# Side-chain swaps in a nanobody against a DUF4248 protein

Our target was a DUF4248 domain-containing protein from Bacteroidaceae.

Target sequence: MKENEHGDGEFRLRIYGKSELACLYFPDRSPETARRNLYRWMYRCPSIREGLAALGHDKHRKFFLKPEVEVIVRGLGEP

Starting nanobody, numbered sequentially along the chain: QVQLQESGGGLVQPGGSLRLSCAASGFTFSRGMMSWVRQAPGEGREWVSAINSDGWSTYYADSVKGRFTIARDNVKNTLYLLMDSLKSDDTAVYYCARVRLRDYRTLKANIWGQGTQVTVSS

The two are predicted to dock like this:
Amino acid sequence: MKENEHGDGEFRLRIYGKSELACLYFPDRSPETARRNLYRWMYRCPSIREGLAALGHDKHRKFFLKPEVEVIVRGLGEP
Amino acid sequence: QVQLQESGGGLVQPGGSLRLSCAASGFTFSRGMMSWVRQAPGEGREWVSAINSDGWSTYYADSVKGRFTIARDNVKNTLYLLMDSLKSDDTAVYYCARVRLRDYRTLKANIWGQGTQVTVSS
């Protein structure tokens, strides 16, 4: 019988640095590689593209704002 | 309490179909990437399929591609696996699991179901 485990620490919806969030999703990668991977996954997900566009996401900003993090997590799941 | 509960398994003939369901409770289902994993008698576990949290991207092991369809209903907090063209090699206990994005094709998960038996025999 498999045990149900609540895994690692609790993920919280808040503002994140883009590299910070990417490294939560891809902890075995360098920050640059993790960011590149995260954006690749995000752009393949229409709900994320449309949600970020609706929020006016600035691709040059170094942070994801809390509503943007929520859009990402709804598309990809929690890290 | 966090729980995944599979249902819908049973005995079918080769070429038959089954639909598995996995009811989720105690966590935010719509924020979780989900997968199906199976374990044949006397064998190790085998990853079968995964679906991202909003249902747009689906992934399948080569052994089931074209025959199985993964789906989710985030209103009913339920994951599905539609299995068509079943073969004897598909006989296994099927587990649903909540997984992290980085683990979507692996056997690692942070929440496991209890499993449902699928038996394909002539």

Every structure and binding outcome here was predicted by computation, and none was measured experimentally.

## R31Y and S53P

When the binder took on R31Y and S53P, its predicted engagement was greatly enhanced. In CDR1, tyrosine kept arginine's contacts with the target's L13, V73 and E78, while adding R74 and a hydrogen bond to E70. In CDR2, proline traded serine's hydrogen bonds to the target backbone for packing along R74 through G77, perhaps also stiffening the loop. The swaps shared the credit, and this variant became our baseline, the design to beat.

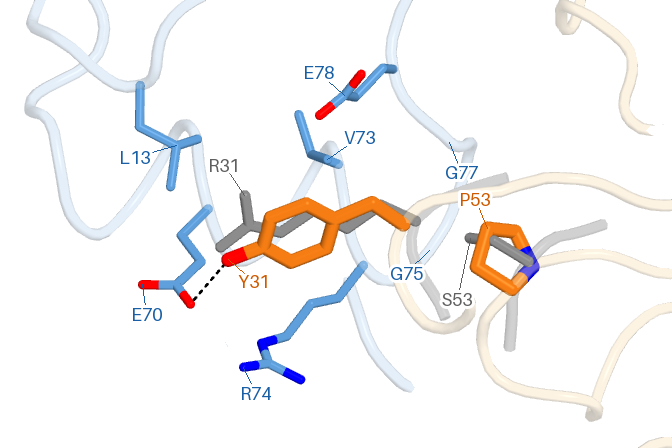
R31Y and S53P, with old side chains gray, new ones orange, and target residues including E70, R74 and E78 blue. In every panel, a dashed line is a polar contact in that particular model; the text goes by what most predictions agree on, which may be fewer bonds.

## Y31K and R102F

Upon Y31K and R102F, the complex was predicted to form far less readily. The binder gave up tyrosine's ring and, in CDR3, an arginine that had touched the target's P27 and hydrogen-bonded to its L24 backbone. No reliable arrangement emerged, so we could not apportion the damage.

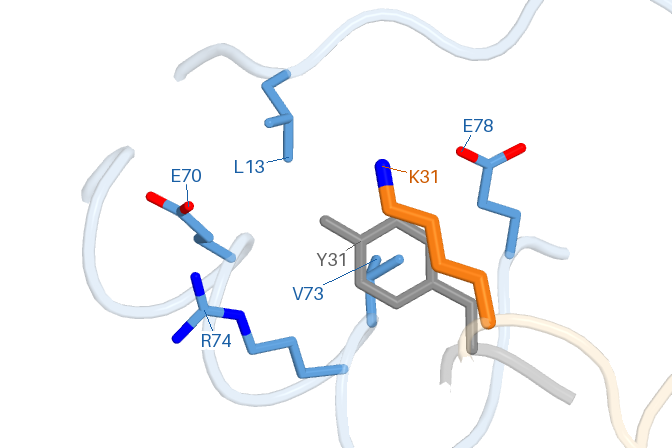
Y31K beside the target's L13, E70, V73, R74 and E78.

## W56T

So, W56T versus the baseline: the two were predicted to bind about equally. This CDR2 tryptophan had rested on the target's P46, whereas threonine only grazed C45 and S47. The binder's D54 also stopped packing against the target's S47. Apparently the big ring had contributed little overall, and the baseline stayed.

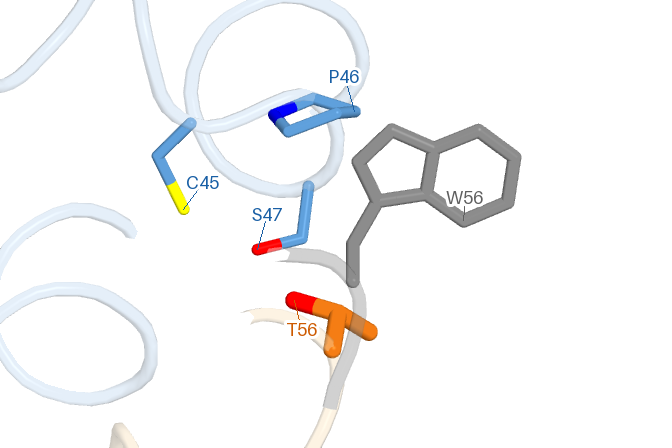
W56T near the target's C45, P46 and S47.

## Y31T

Against the target, Y31T made for a far worse predicted binder. Tyrosine had spanned the target's L13, V73 and R74 and reached E70, but with threonine the binder could not be placed reliably. This swap came alone, so position 31 clearly mattered. A short, branched side chain probably could not cover that surface.

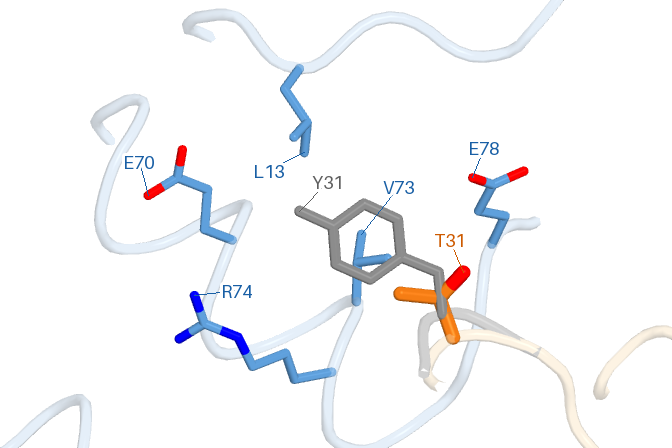
Y31T with the target's L13, E70, V73, R74 and E78.

## W56V

Predicted affinity after W56V stood above that of the baseline. Tryptophan's contact with the target's P46 disappeared, and valine found no consistent partner in this model, so the contacts did not explain the gain. Valine resembles threonine without the hydroxyl, and perhaps a small nonpolar group suited the loop. W56V was carried forward.

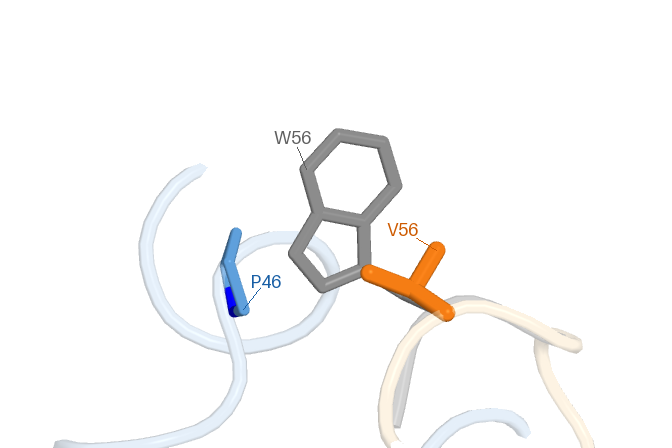
W56V next to the target's P46.

## R98Y

In the model, binding after R98Y moved sharply downward. This CDR3 arginine had formed a salt bridge with the target's E78, which tyrosine merely brushed. A neutral ring cannot balance a carboxylate's charge, making the lost ion pair the likely cause.

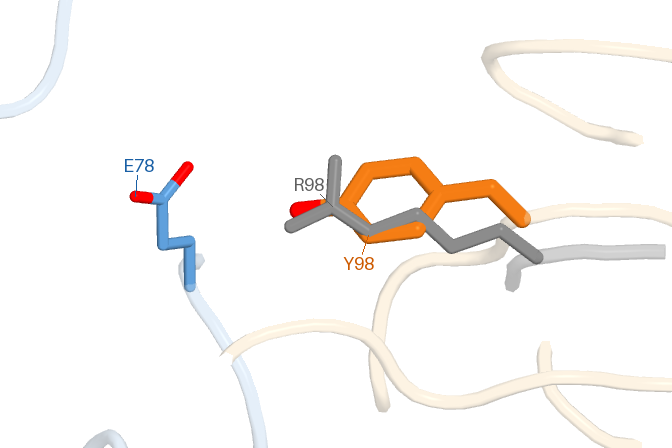
R98Y and the target's E78.

## N52V and R100Y

With N52V and R100Y, the binder's expected engagement was severely impaired. Asparagine in CDR2 had hydrogen-bonded to the backbone of the target's G75, something valine's side chain cannot do. In CDR3, tyrosine lay against the target's P79 just as arginine had. That cast suspicion on the missing hydrogen bond, although neither swap was tested alone.

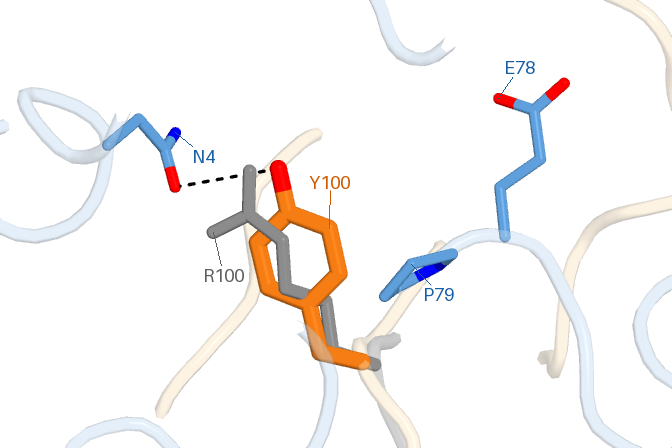
R100Y near the target's N4, E78 and P79.

## P53R

After P53R, the modelled complex formed much less readily. Proline had nestled against the target's R74, G75, L76 and G77, where a helix ends, and the arginine variant had no dependable placement. A long, positive side chain plausibly fitted poorly so close to that backbone and to R74.

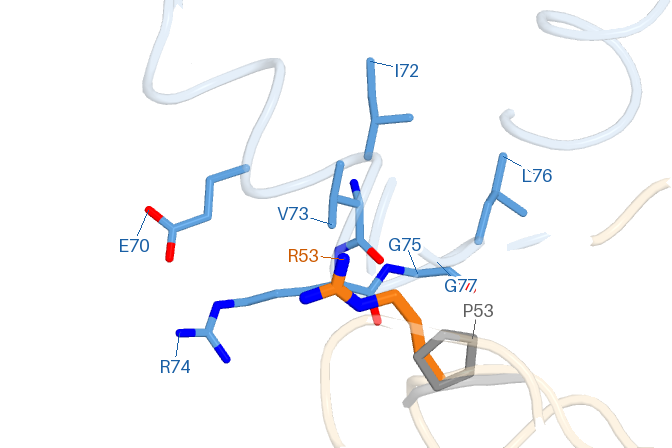
P53R laid onto the earlier design's pose, with target residues including R74, G75, L76 and G77.

## Y31H and R102N

Now, Y31H with R102N versus the baseline: predicted binding was about the same. Histidine retained the target's V73 and E78, including the backbone hydrogen bond, but lost L13, E70 and R74. Asparagine kept arginine's contact with the target's F26 and dropped P27. A smaller aromatic ring may have sufficed at position 31, though the swaps could have offset each other. Neither was kept.

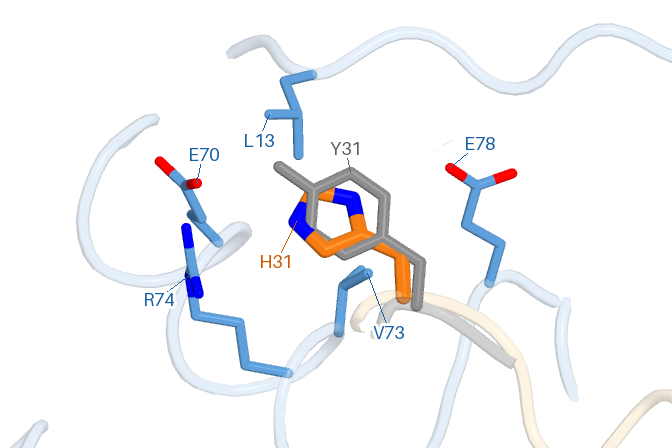
Y31H among the target's L13, E70, V73, R74 and E78.

## P53S and R102Y

Together, P53S and R102Y made for a much poorer binder in the prediction. Proline had fitted the target's helix end, and arginine had lain against its F26 and P27. Their replacements yielded no trustworthy structure. Serine had been compatible with docking in the starting design, so its return alone was not an obvious explanation.

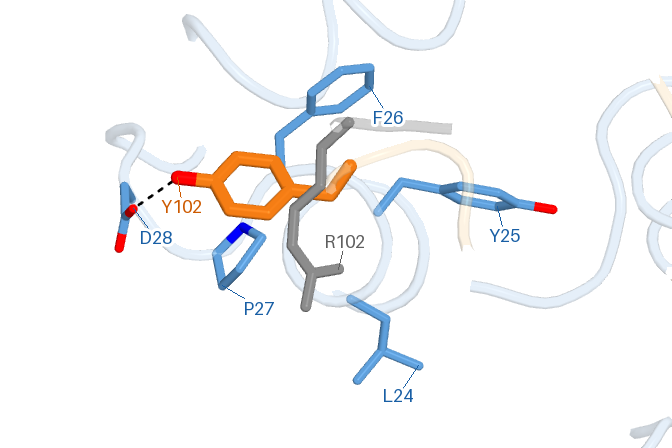
R102Y alongside target residues L24 through D28.

## S57D and R102W

Computed affinity after S57D and R102W stood far below the baseline's. The CDR2 serine had only skimmed the target's R44, while arginine had met its F26 and P27. The variant's position was too uncertain for us to read new contacts. Added charge, added bulk or both could have been responsible.

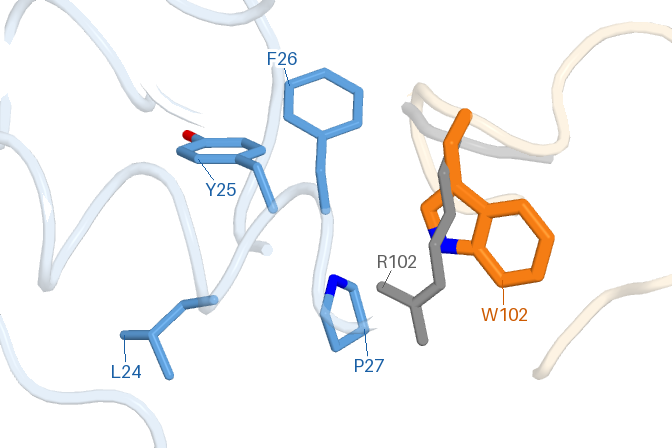
R102W laid onto the earlier design's pose, beside target residues L24 through P27.

## R100M and L101Y

Modelled binding after R100M and L101Y moved steeply downward. Arginine had contacted the target's P79, and the CDR3 leucine had sat in a hydrophobic patch formed by the target's Y25, F26, W41 and L76. No convincing complex remained. Tyrosine may have been too large or polar there, though losing arginine could also have mattered.

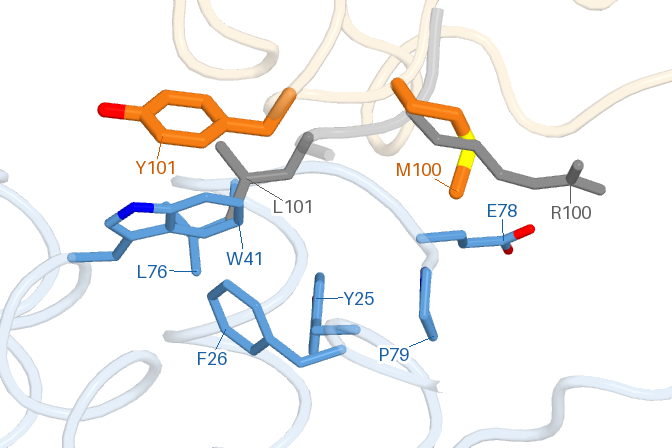
L101Y and R100M with the target's Y25, F26, W41, L76, E78 and P79.

## G32S and S57M

Once the binder took on G32S and S57M, its predicted engagement was enhanced. Serine in CDR1, like glycine before it, hardly reached the target's G77. Methionine turned a glancing contact with the target's R44 into packing against R44 and C45. Its flexible, nonpolar chain offered the likelier explanation, although no variant isolated it. Both swaps joined the baseline.

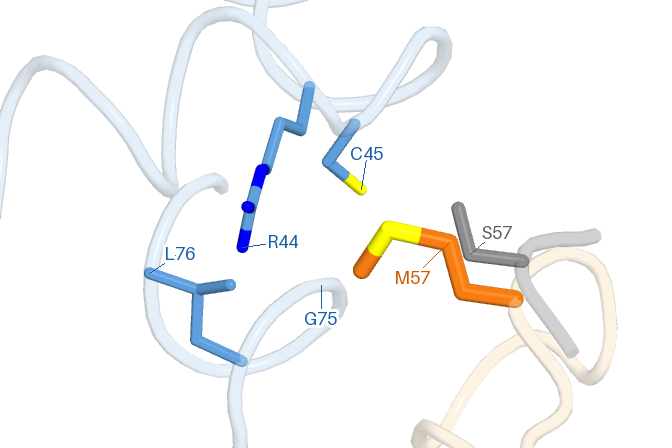
S57M near the target's R44, C45, G75 and L76.

## D54E and R100K

Upon D54E and R100K, the complex was expected to form less readily. Glutamate in CDR2 preserved the hydrogen bond to the target's S47 and added contact with R74. Lysine stayed against the target's P79 and gained a hydrogen bond to its backbone. Notice that both charges were conserved and contacts increased, which left the decline unexplained.

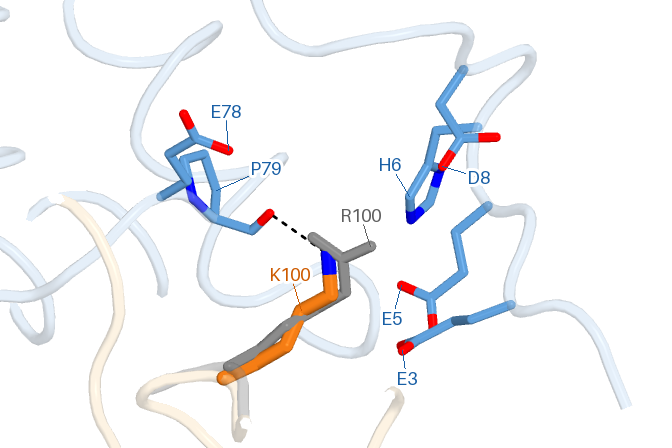
R100K with target residues including D8, E78 and P79.

## M57E

So, M57E versus the baseline: the variant was predicted to bind far more weakly. Methionine's packing against the target's R44 and C45 gave way to marginal contact with R44 and P46. You might have expected a salt bridge to that arginine, but none appeared. This spot seemed to reward nonpolar packing over complementary charge.

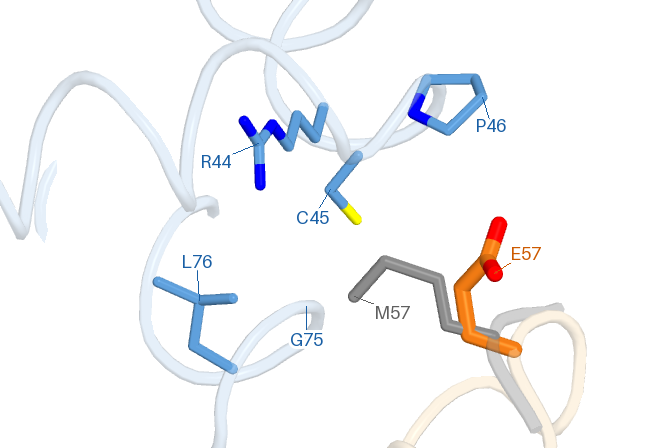
M57E beside the target's R44, C45, P46, G75 and L76.

## D54E and Y104E

The pair D54E and Y104E made for a worse predicted binder. Tyrosine in CDR3 had leaned on the target's W41. With glutamate there, the binder shifted, forming a salt bridge to the target's R29, a hydrogen bond to N37 and a backbone hydrogen bond with W41. The binder's E54 kept the target's S47 and added R74, while the binder's M33 reached the target's L76. These gains may not have repaid the lost aromatic packing, but D54E had now appeared in two weaker variants and could have shared the blame.

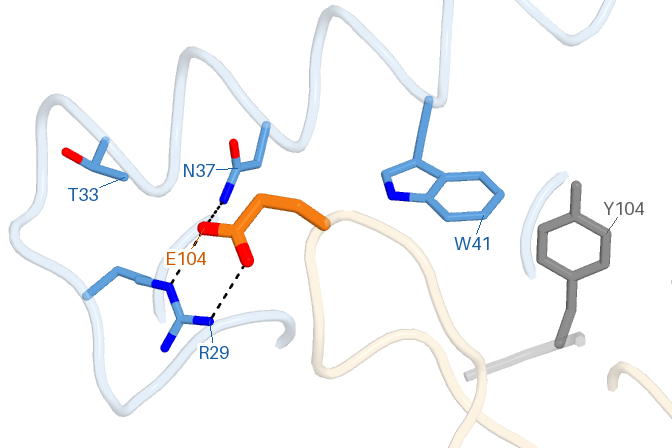
Y104E with the old binder laid onto the new pose, showing the target's R29, T33, N37 and W41.

## L101W

Expected affinity after L101W stood far below that of the baseline. Tryptophan still met the target's Y25, W41 and L76 but lost F26, and the binder's Y104 came away from the target's W41. As the earlier tyrosine variant had hinted, this patch probably suited leucine's size better than a bulky ring.

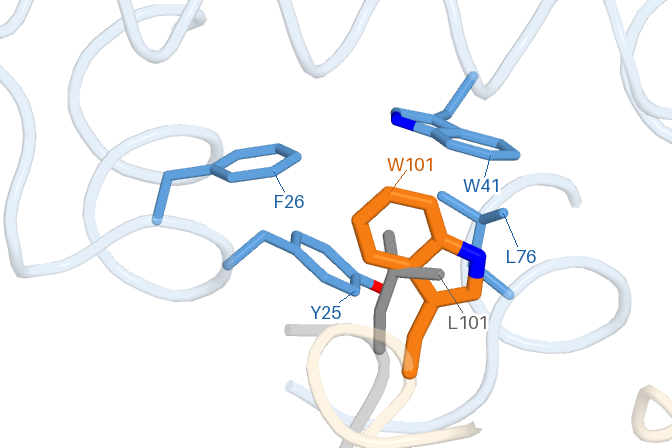
L101W among the target's Y25, F26, W41 and L76.

## Y59I and L107K

According to the model, binding after Y59I and L107K moved downward. The CDR2 tyrosine had rested against the target's W41, whereas isoleucine held no lasting contact. Position 107 in CDR3 had no regular target partner before or after. Although the binder's M33 gained contact with the target's L76, losing the ring seemed the likelier influence, with an indirect effect of lysine still possible.

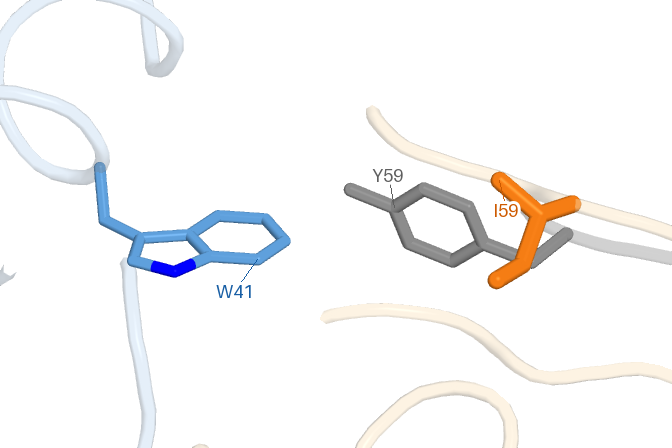
Y59I next to the target's W41.

## M57D and R102N

When the binder took on M57D and R102N, its predicted engagement was greatly impaired. Aspartate lost methionine's hold on the target's R44 and C45, and asparagine kept the target's F26 but not P27. The binder's L101 and Y104 also lost the target's F26 and W41, respectively. Since R102N had been tolerated alongside Y31H, and M57E had hurt alone, the acid at position 57 was the stronger suspect.

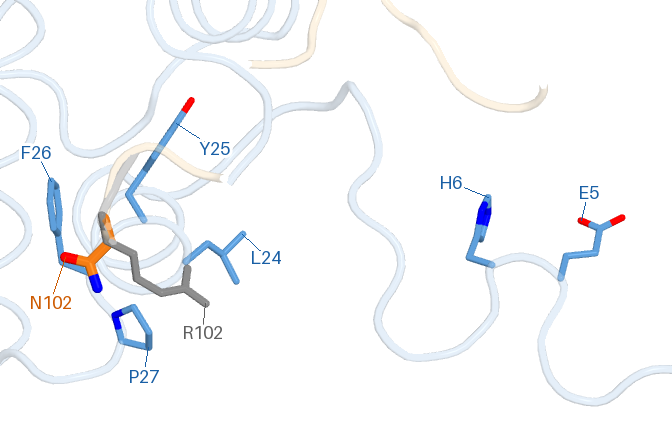
R102N near target residues including Y25, F26 and P27.

## R31Y, G32S, S53P, W56V and S57M together

The best design overall was the baseline carrying these five swaps. It was predicted to bind far better than the start, and its interface was modelled with confidence.

Final sequence: QVQLQESGGGLVQPGGSLRLSCAASGFTFSYSMMSWVRQAPGEGREWVSAINPDGVMTYYADSVKGRFTIARDNVKNTLYLLMDSLKSDDTAVYYCARVRLRDYRTLKANIWGQGTQVTVSS

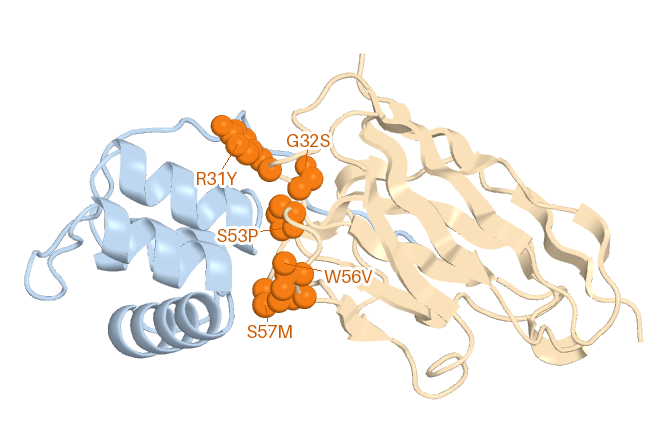
The whole final complex, with the target pale blue, the binder pale orange, and side chains differing from the start as orange spheres.

So what did this target want? Along its E70 to P79 stretch, the predictions favored a binder with an aromatic ring at 31, tyrosine or possibly histidine, a compact proline at 53, and arginine at 98 to pair with the target's E78. The binder's N52 supplied a hydrogen bond to the target's G75 backbone, and its R100 covered the target's P79.

Around the target's W41, they favored leucine at binder position 101, supported by tyrosines at 59 and 104. Near the target's R44 to S47, they favored nonpolar methionine at 57, hydrogen-bonding aspartate at 54, and a small valine at 56, which did contact the target's P46 in the final model.

The clearest things to avoid in the binder were threonine at 31, arginine at 53, an acid at 57, tyrosine at 98 and a large ring at 101. Aromatics at 102 also fared badly, though always alongside another swap. Overall, the predictions favored side chains of fitting size and chemistry, and extra contacts alone did not ensure a better design.